Researcher: The target is a bacterial S-adenosylmethionine tRNA ribosyltransferase, or possibly one domain of it: MGTLEDMVIAACVLEMARERGPGKTLCPSEVARRLDPEDWEPLMPRVRLAAAKLAAERKVRVTQQGVEVDPLLVSGPFRIGVVAAE

The starting binder is a nanobody, numbered sequentially along its chain: QVQLQESGGGLVQAGGSLRLSCAASGSLSSFLYFGWYRQAPGKQRELVAVIIGDEAQYADSVKGRFTISRDNAKNTVYLQMDSLRPEDTAVYYCNAISRSNPRDAYWGQGTQVTVSS

Backbone model:
Amino acid sequence: MGTLEDMVIAACVLEMARERGPGKTLCPSEVARRLDPEDWEPLMPRVRLAAAKLAAERKVRVTQQGVEVDPLLVSGPFRIGVVAAE
Amino acid sequence: QVQLQESGGGLVQAGGSLRLSCAASGSLSSFLYFGWYRQAPGKQRELVAVIIGDEAQYADSVKGRFTISRDNAKNTVYLQMDSLRPEDTAVYYCNAISRSNPRDAYWGQGTQVTVSS
Repeated sequence: MGTLEDMVIAACVLEMARERGPGKTLCPSEVARRLDPEDWEPLMPRVRLAAAKLAAERKVRVTQQGVEVDPLLVSGPFRIGVVAAE
Repeated sequence: QVQLQESGGGLVQAGGSLRLSCAASGSLSSFLYFGWYRQAPGKQRELVAVIIGDEAQYADSVKGRFTISRDNAKNTVYLQMDSLRPEDTAVYYCNAISRSNPRDAYWGQGTQVTVSS
């Protein structure tokens, strides 16, 4: 019914990363499923884009097989986690 | 059913501050997220702030000036508005999305904010 806003998706990525905590990760599909469990697959490109923007702002960390990557430059699945403290 | 009621609007000089409240008639735990929208005359309603858990996001036009927060014990969501500008003049609406059915949205009736120069 209503339009799912990009700001909501970004907030959800942040909250779920925080909930998962340091040293752990989540995949973009977990975010999409929370926001629209009945029809989550169409949200996947928007969730991936939100994660990429947040990573560029250094608010989340995006990895593939444990290695930090730029999600705009890689293909395939990636993981989202909190930014490690120094 | 859950009802949302906004309060705290009014007339304020540019540069001033207001704090809006959105009181829910039931527990905030039944909702996935909360937002504040605004609608100025002749414009479409726009989302200015959203909160899920403890994480918030803001429209660029209000970032750094507005702060959304929640108090679960009081079943209330707030919008602190600082450094107000005449272009912030609008009716502000509280919005909540059902956790069990995220396509269900609840809206308050709105509160007027008027910022004079």

Where does it sit?

Modeller: Mainly against the target's helix running through Met7, Val8, Ala11, Glu15 and Arg18, and beside its Arg34, Leu35 and the following loop. All structures and binding effects here are computed, not measured.

Researcher: Suppose L32R/P102Y were present. Would binding be poorer?

Modeller: Yes, far poorer by prediction, so the starting design stays. In CDR1, Leu32 rests against the target's Arg34 and Leu35; arginine loses Leu35 and puts positive charge beside Arg34, plausibly a repulsion. In CDR3, Tyr102 trades the target's Pro37 for Met1, Leu4 and Asp36.

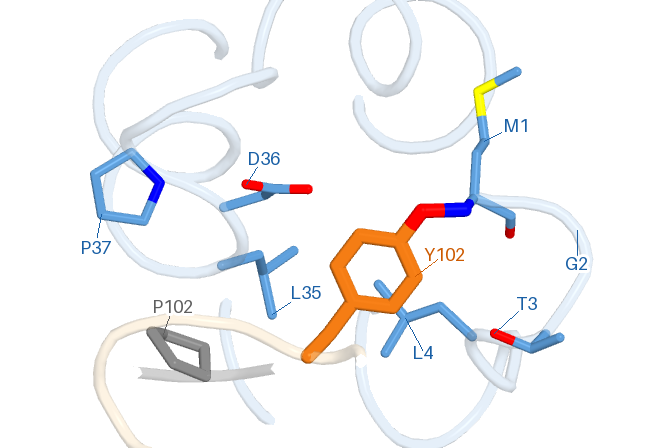
P102Y near target Met1, Leu4, Asp36 and Pro37, with the old side chain gray, the new orange and target residues blue. Dashes in these pictures mark polar contacts in a single prediction; the text follows the consensus of the predictions, so the two can differ.

Researcher: Rate A59G/R103S: helps, hurts, or neutral?

Modeller: It hurts the prediction badly, leaving no reliable placement. Ala59 in CDR2 only grazes the target's Met7, while Arg103 in CDR3 forms a salt bridge with its Asp36. Serine cannot supply that charge, which may matter.

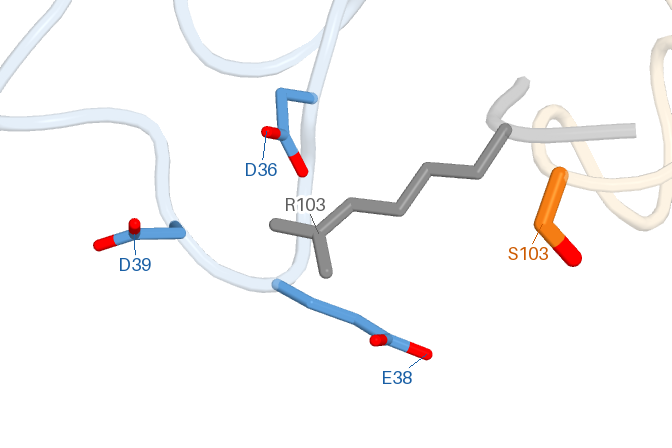
R103S laid onto the earlier pose, near target Asp36, Glu38 and Asp39.

Researcher: Does Y33R/R103P hurt or help?

Modeller: It is predicted to hurt greatly, again with an uncertain pose. The Arg103 salt bridge is removed, and Tyr33 in CDR1, which lies against the target's hydrophobic Val8, becomes charged. Either could be responsible.

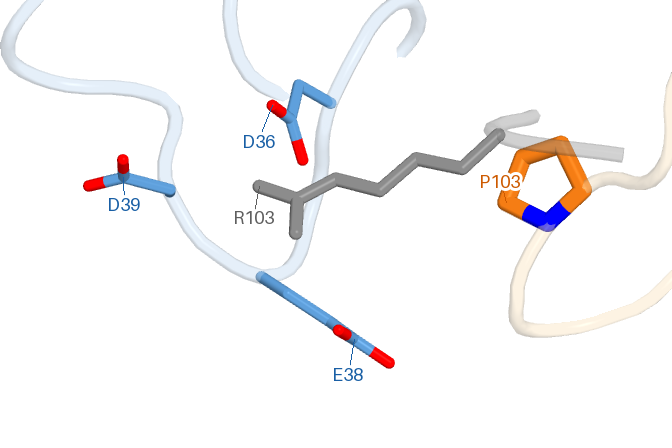
R103P laid onto the earlier pose, near target Asp36, Glu38 and Asp39.

Researcher: Is the effect of I52V/E55S positive, negative, or null?

Modeller: Positive in the prediction, making this the best design so far. In CDR2, Val52 keeps isoleucine's contacts with the target's Ala11, Cys12 and Glu15. Glu55 bridges to the target's Arg18 but sits near the like-charged Glu15; serine gives up that bridge and hydrogen-bonds to Glu15's side chain and backbone. Relieving repulsion probably contributes.

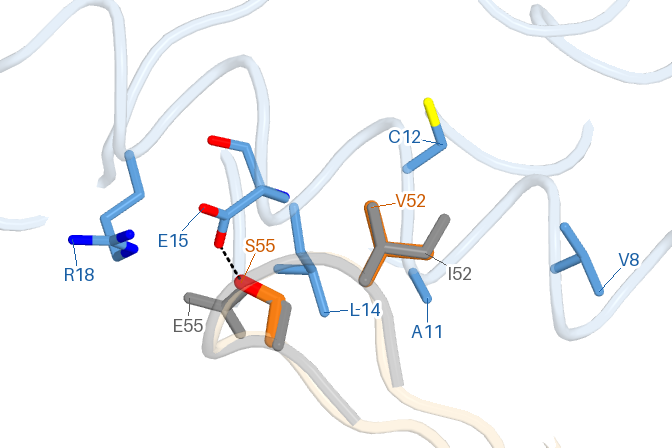
I52V/E55S beside target Ala11, Cys12, Leu14, Glu15 and Arg18.

Researcher: Would you expect D54E/Y58F to help engagement?

Modeller: Yes, it should help, and both CDR2 mutations carry forward. Glu54 retains aspartate's backbone hydrogen bond to the target's Glu15 and salt bridge with Arg18, and its longer side chain also lies along Arg18. Residue 58 just brushes the target's Met7 either way.

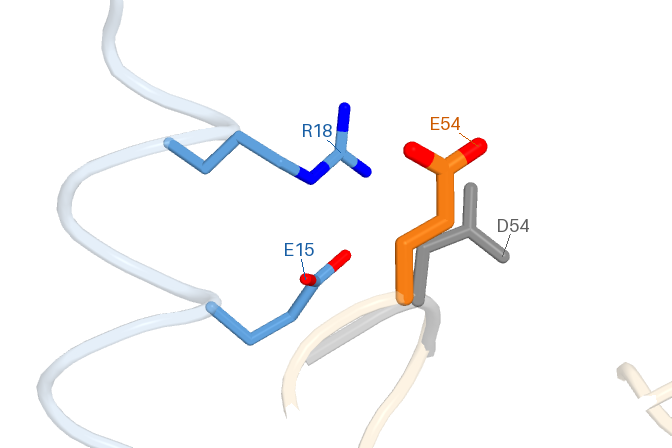
D54E beside target Glu15 and Arg18.

Researcher: With L32F/V50I, would the binder be poorer than the best design so far?

Modeller: Yes, much poorer in the model, so neither is kept. Phe32 retains the target's Leu35 but loses Arg34. In CDR2, Val50 sits against the target's Met7 and Val8, and isoleucine also reaches Ala11. That extra bulk may crowd a snug site.

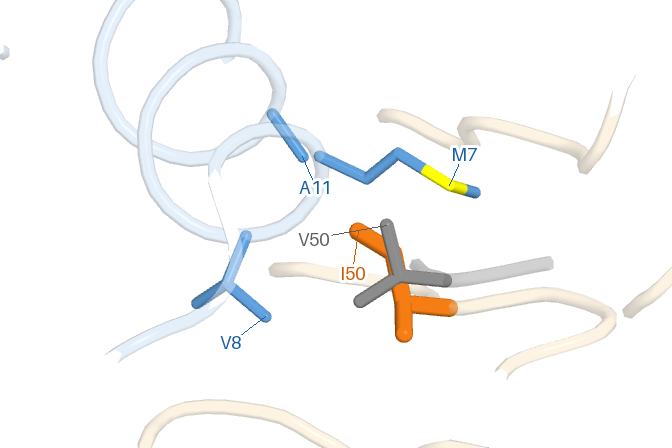
V50I beside target Met7, Val8 and Ala11.

Researcher: How do you rate L32Y/A59G?

Modeller: Strongly harmful, by prediction. Tyr32 keeps leucine's target neighbours, and Gly59 still skims Met7, so the local contacts explain little. Elsewhere, the binder's Arg103 loses its salt bridge, which in the best design so far is with the target's Glu38.

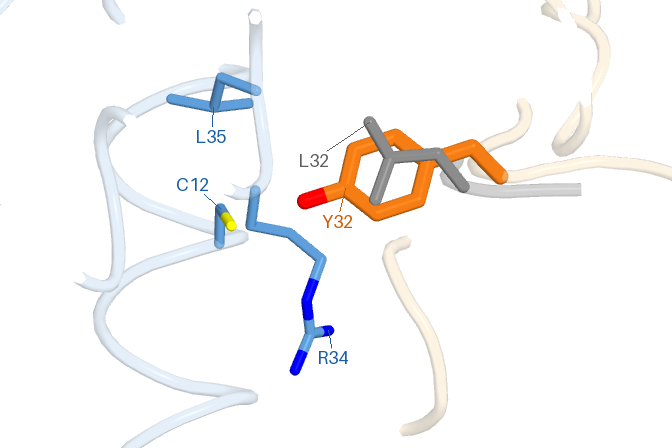
L32Y near target Cys12, Arg34 and Leu35.

Researcher: Say whether Y33W/G53A hurts or helps.

Modeller: It hurts predicted binding. Trp33 meets the target's Val8 as tyrosine does, and Ala53 in CDR2 presses on Glu15, which glycine hardly reaches. Both add bulk without gaining a new partner, so crowding is possible.

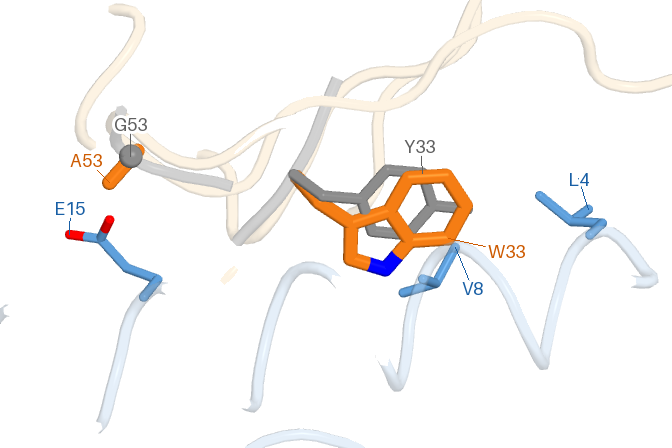
Y33W/G53A near target Leu4, Val8 and Glu15.

Researcher: What effect does S55A/R99K have on affinity?

Modeller: Essentially none is predicted, and it isn't adopted. Ala55 still contacts the target's Leu14 and Glu15 and keeps one backbone hydrogen bond, suggesting serine's hydroxyl is dispensable. In CDR3, Lys99 loses arginine's proximity to the target's like-charged Arg34. The binder's Arg103 also loses its Glu38 bridge, so that pairing alone cannot be decisive.

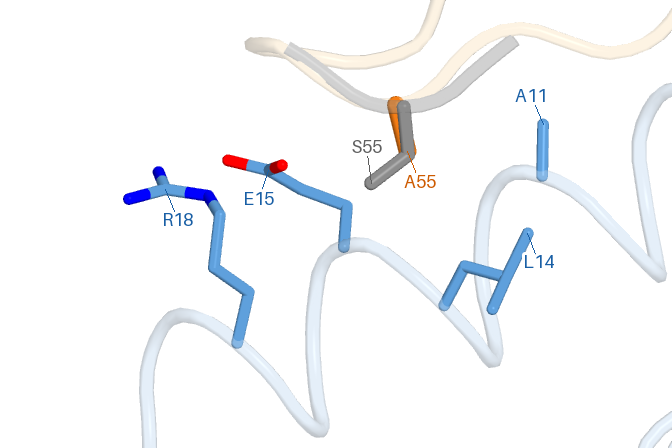
S55A beside target Ala11, Leu14, Glu15 and Arg18.

Researcher: Should F58Y/R99K help the binder engage?

Modeller: No, predicted engagement seems unaffected, so Phe58 and Arg99 stay. Either ring at 58 is marginal to the target's Met7, and Lys99 again has no lasting contact. This hints that Glu54 supplies the earlier gain from D54E/Y58F.

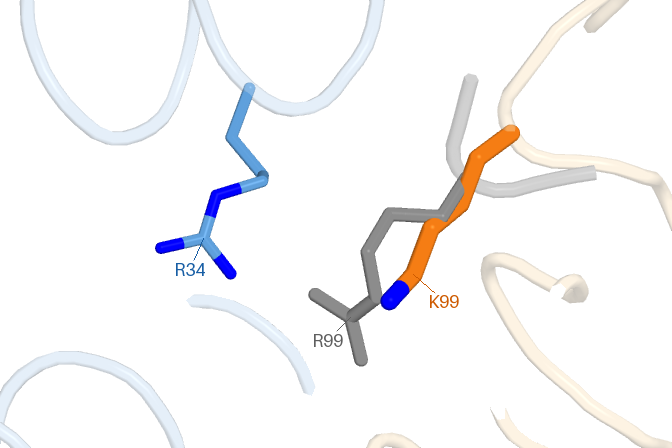
R99K near target Arg34.

Researcher: Suppose V50A/R103I were present. A poorer binder?

Modeller: Yes, a far poorer one in the model, with a shifted pose. Ala50 loses the target's Met7 and scarcely reaches Val8, perhaps underfilling the site. Ile103 swaps the salt bridge for a glancing touch on Pro37. The binder's framework Leu47 also leaves the target's Glu5 and Met7 for Leu4.

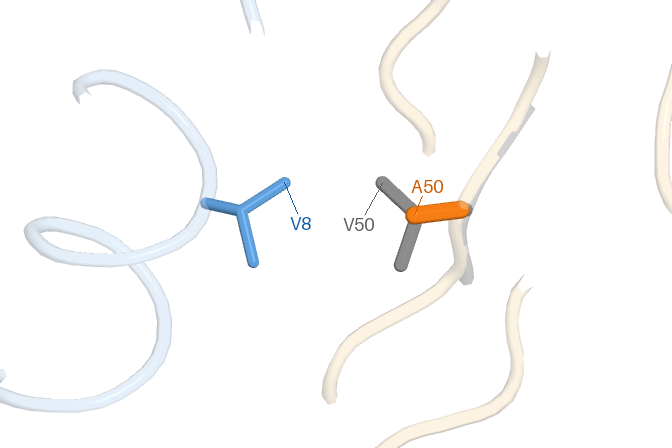
V50A near target Val8, with the old binder laid onto the new pose.

Researcher: Rate S55R/R103L.

Modeller: It is predicted to hurt severely, and the binder's position becomes unreliable. Arginine at 55 may be too large for serine's place against the target's Leu14 and Glu15, while Leu103 cannot pair with Glu38. Their effects can't be separated.

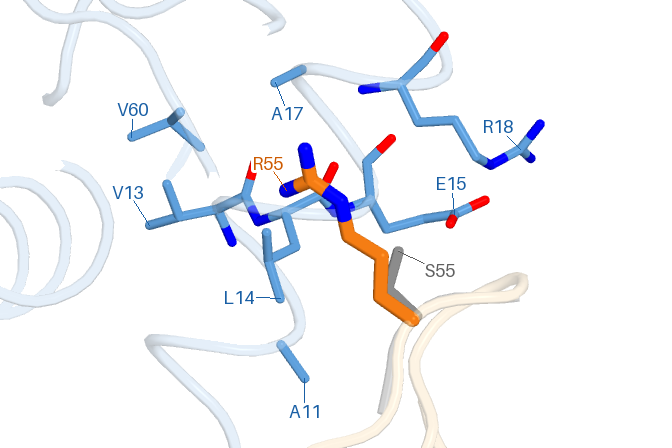
S55R laid onto the earlier pose, near target Leu14, Glu15 and Arg18.

Researcher: Does S30D/Q57E hurt or help?

Modeller: Neither, by prediction, so it isn't retained. Residue 30 in CDR1 stays clear of the target. Gln57 in CDR2 lies across the target's Met7, Ala10, Ala11 and Leu14. Glutamate keeps only the alanines and gains a salt bridge with the target's Lys59, but approaches the target's own Glu57. These changes may cancel.

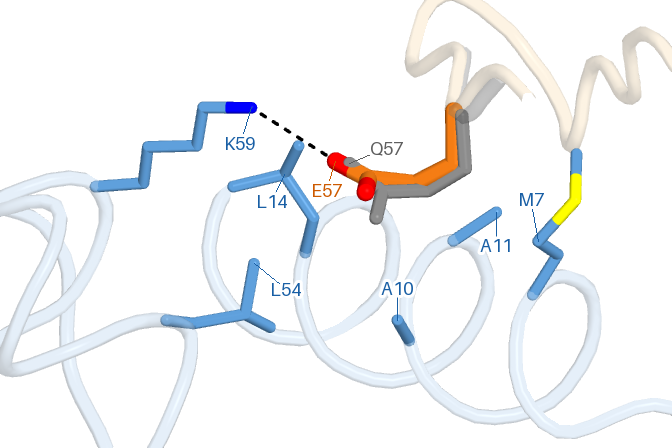
Q57E near target Met7, Ala10, Ala11, Leu14 and Lys59.

Researcher: Is S55P/P102A positive, negative, or null?

Modeller: Strongly negative in the prediction, with no dependable pose. Proline lacks a backbone NH and restricts the loop, which could disrupt Ser55's hydrogen bonding to the target's Glu15. Alanine at 102 also removes the ring that rests on the target's Pro37.

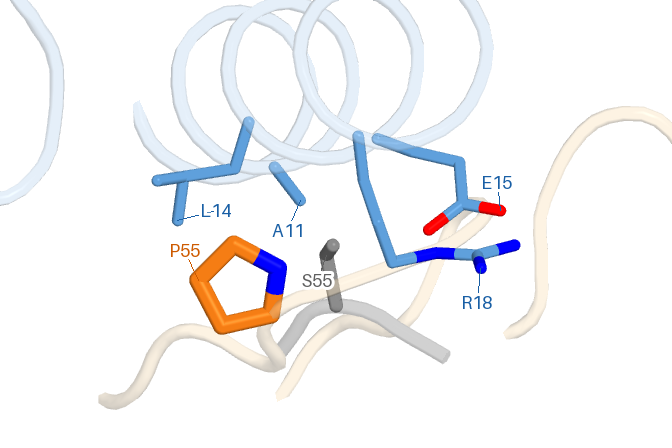
S55P laid onto the earlier pose, near target Ala11, Leu14, Glu15 and Arg18.

Researcher: Would you expect V50F/G53H to help?

Modeller: No, it should hinder engagement greatly. Phe50 adds the target's Leu4 and Ala11, and His53 hydrogen-bonds to Glu15, but the pose moves. The binder's Leu32, Leu47 and Val52 lose Leu35, Met7 and Cys12 respectively. The larger side chains probably force this rearrangement.

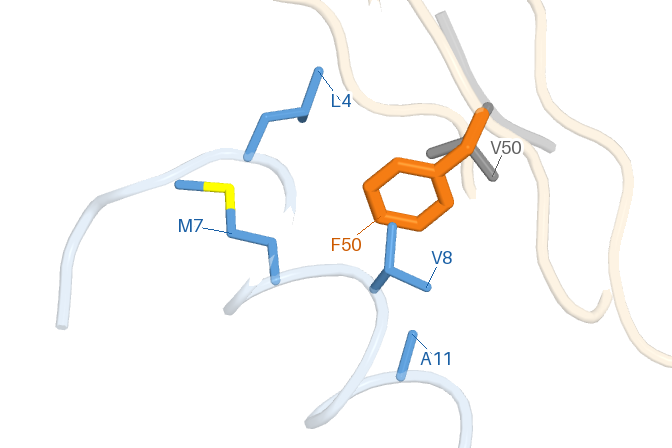
V50F near target Leu4, Met7, Val8 and Ala11, with the old binder laid onto the new pose.

Researcher: Would F31Y/Q57E make a poorer binder?

Modeller: No, it is predicted to be about as good as before, and the best design so far stands. Residue 31 in CDR1 makes no persistent contact with either ring. The binder's Glu57 again trades the target's Met7 and Leu14 for mixed charge interactions.

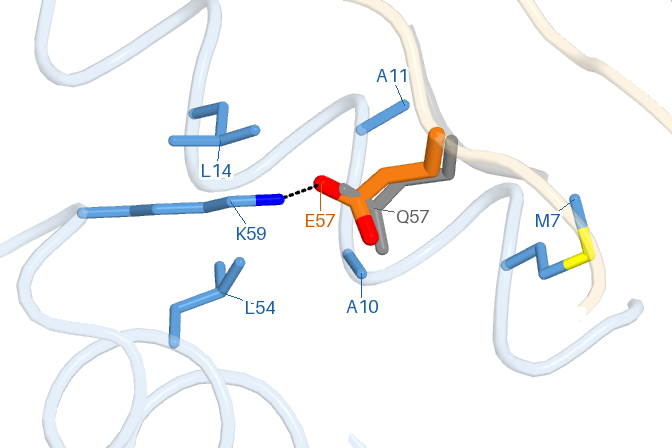
Q57E beside target Met7, Ala10, Ala11, Leu14 and Lys59.

Researcher: Rate Y33G/A105Q.

Modeller: It helps predicted binding and becomes the best design so far. Gly33 gives up the target's Val8, which the binder's Ile97 now covers. In CDR3, Gln105 contacts the target's Gly2 and hydrogen-bonds to Thr3's backbone, where alanine has no stable contact. The binder's Pro102 takes over Leu35 from Leu32. Removing the ring may let CDR3 settle closer, though neither mutation is isolated.

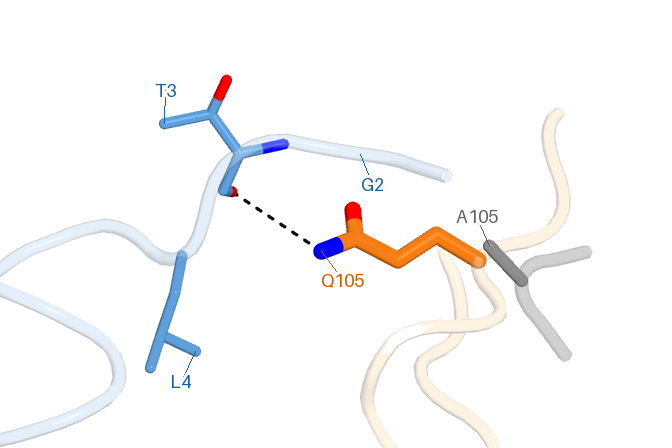
A105Q beside target Gly2, Thr3 and Leu4.

Researcher: Say whether E54R/Q57E hurts or helps.

Modeller: Neither, in the prediction, so it isn't carried forward. Arg54 loses the target's Arg18 but keeps the backbone bond to Glu15, and the binder's Ser55 now hydrogen-bonds to Arg18. The binder's Glu57 bridges to the target's Lys53 and Lys59 while again losing Met7 and Leu14. These gains may compensate, so the acid at 54 seems replaceable here.

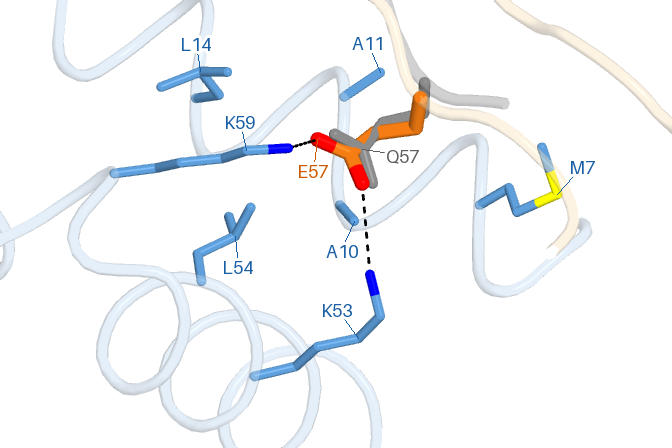
Q57E near target Met7, Leu14, Lys53 and Lys59.

Researcher: Which design is best overall?

Modeller: The one carrying Y33G/I52V/D54E/E55S/Y58F/A105Q, predicted to bind far better than the start, with a confidently modelled interface: QVQLQESGGGLVQAGGSLRLSCAASGSLSSFLGFGWYRQAPGKQRELVAVIVGESAQFADSVKGRFTISRDNAKNTVYLQMDSLRPEDTAVYYCNAISRSNPRDQYWGQGTQVTVSS

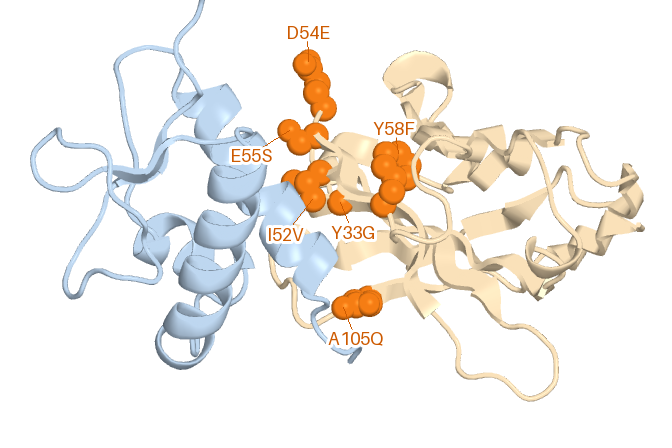
The final complex, with the target pale blue, the binder pale orange and side chains that differ from the start as orange spheres.

Researcher: What does this target want from a binder?

Modeller: The predictions favor modest hydrophobic side chains along its helix: the binder's Leu47, Val50, Val52 and Ile97 together cover the target's Met7, Val8, Ala11 and Cys12. Around the target's Glu15 and Arg18, they favor glycine at binder position 53, glutamate at 54 and a small, uncharged serine or alanine at 55. Position 57 accepts glutamine or glutamate.

On the other flank, they favor the binder's Leu32 against the target's Arg34, Pro102 against Leu35 and Pro37, and Arg103 by the acidic loop, finally pairing with Asp36. Gly33 together with Gln105 suits the target's N-terminus, and framework Tyr37 hydrogen-bonds to the target's Glu5.

Avoid resizing Val50, replacing Leu32, Pro102 or Arg103, enlarging 33 or 53, and arginine or proline at 55. Each warning comes from paired mutations, so individual blame remains an inference.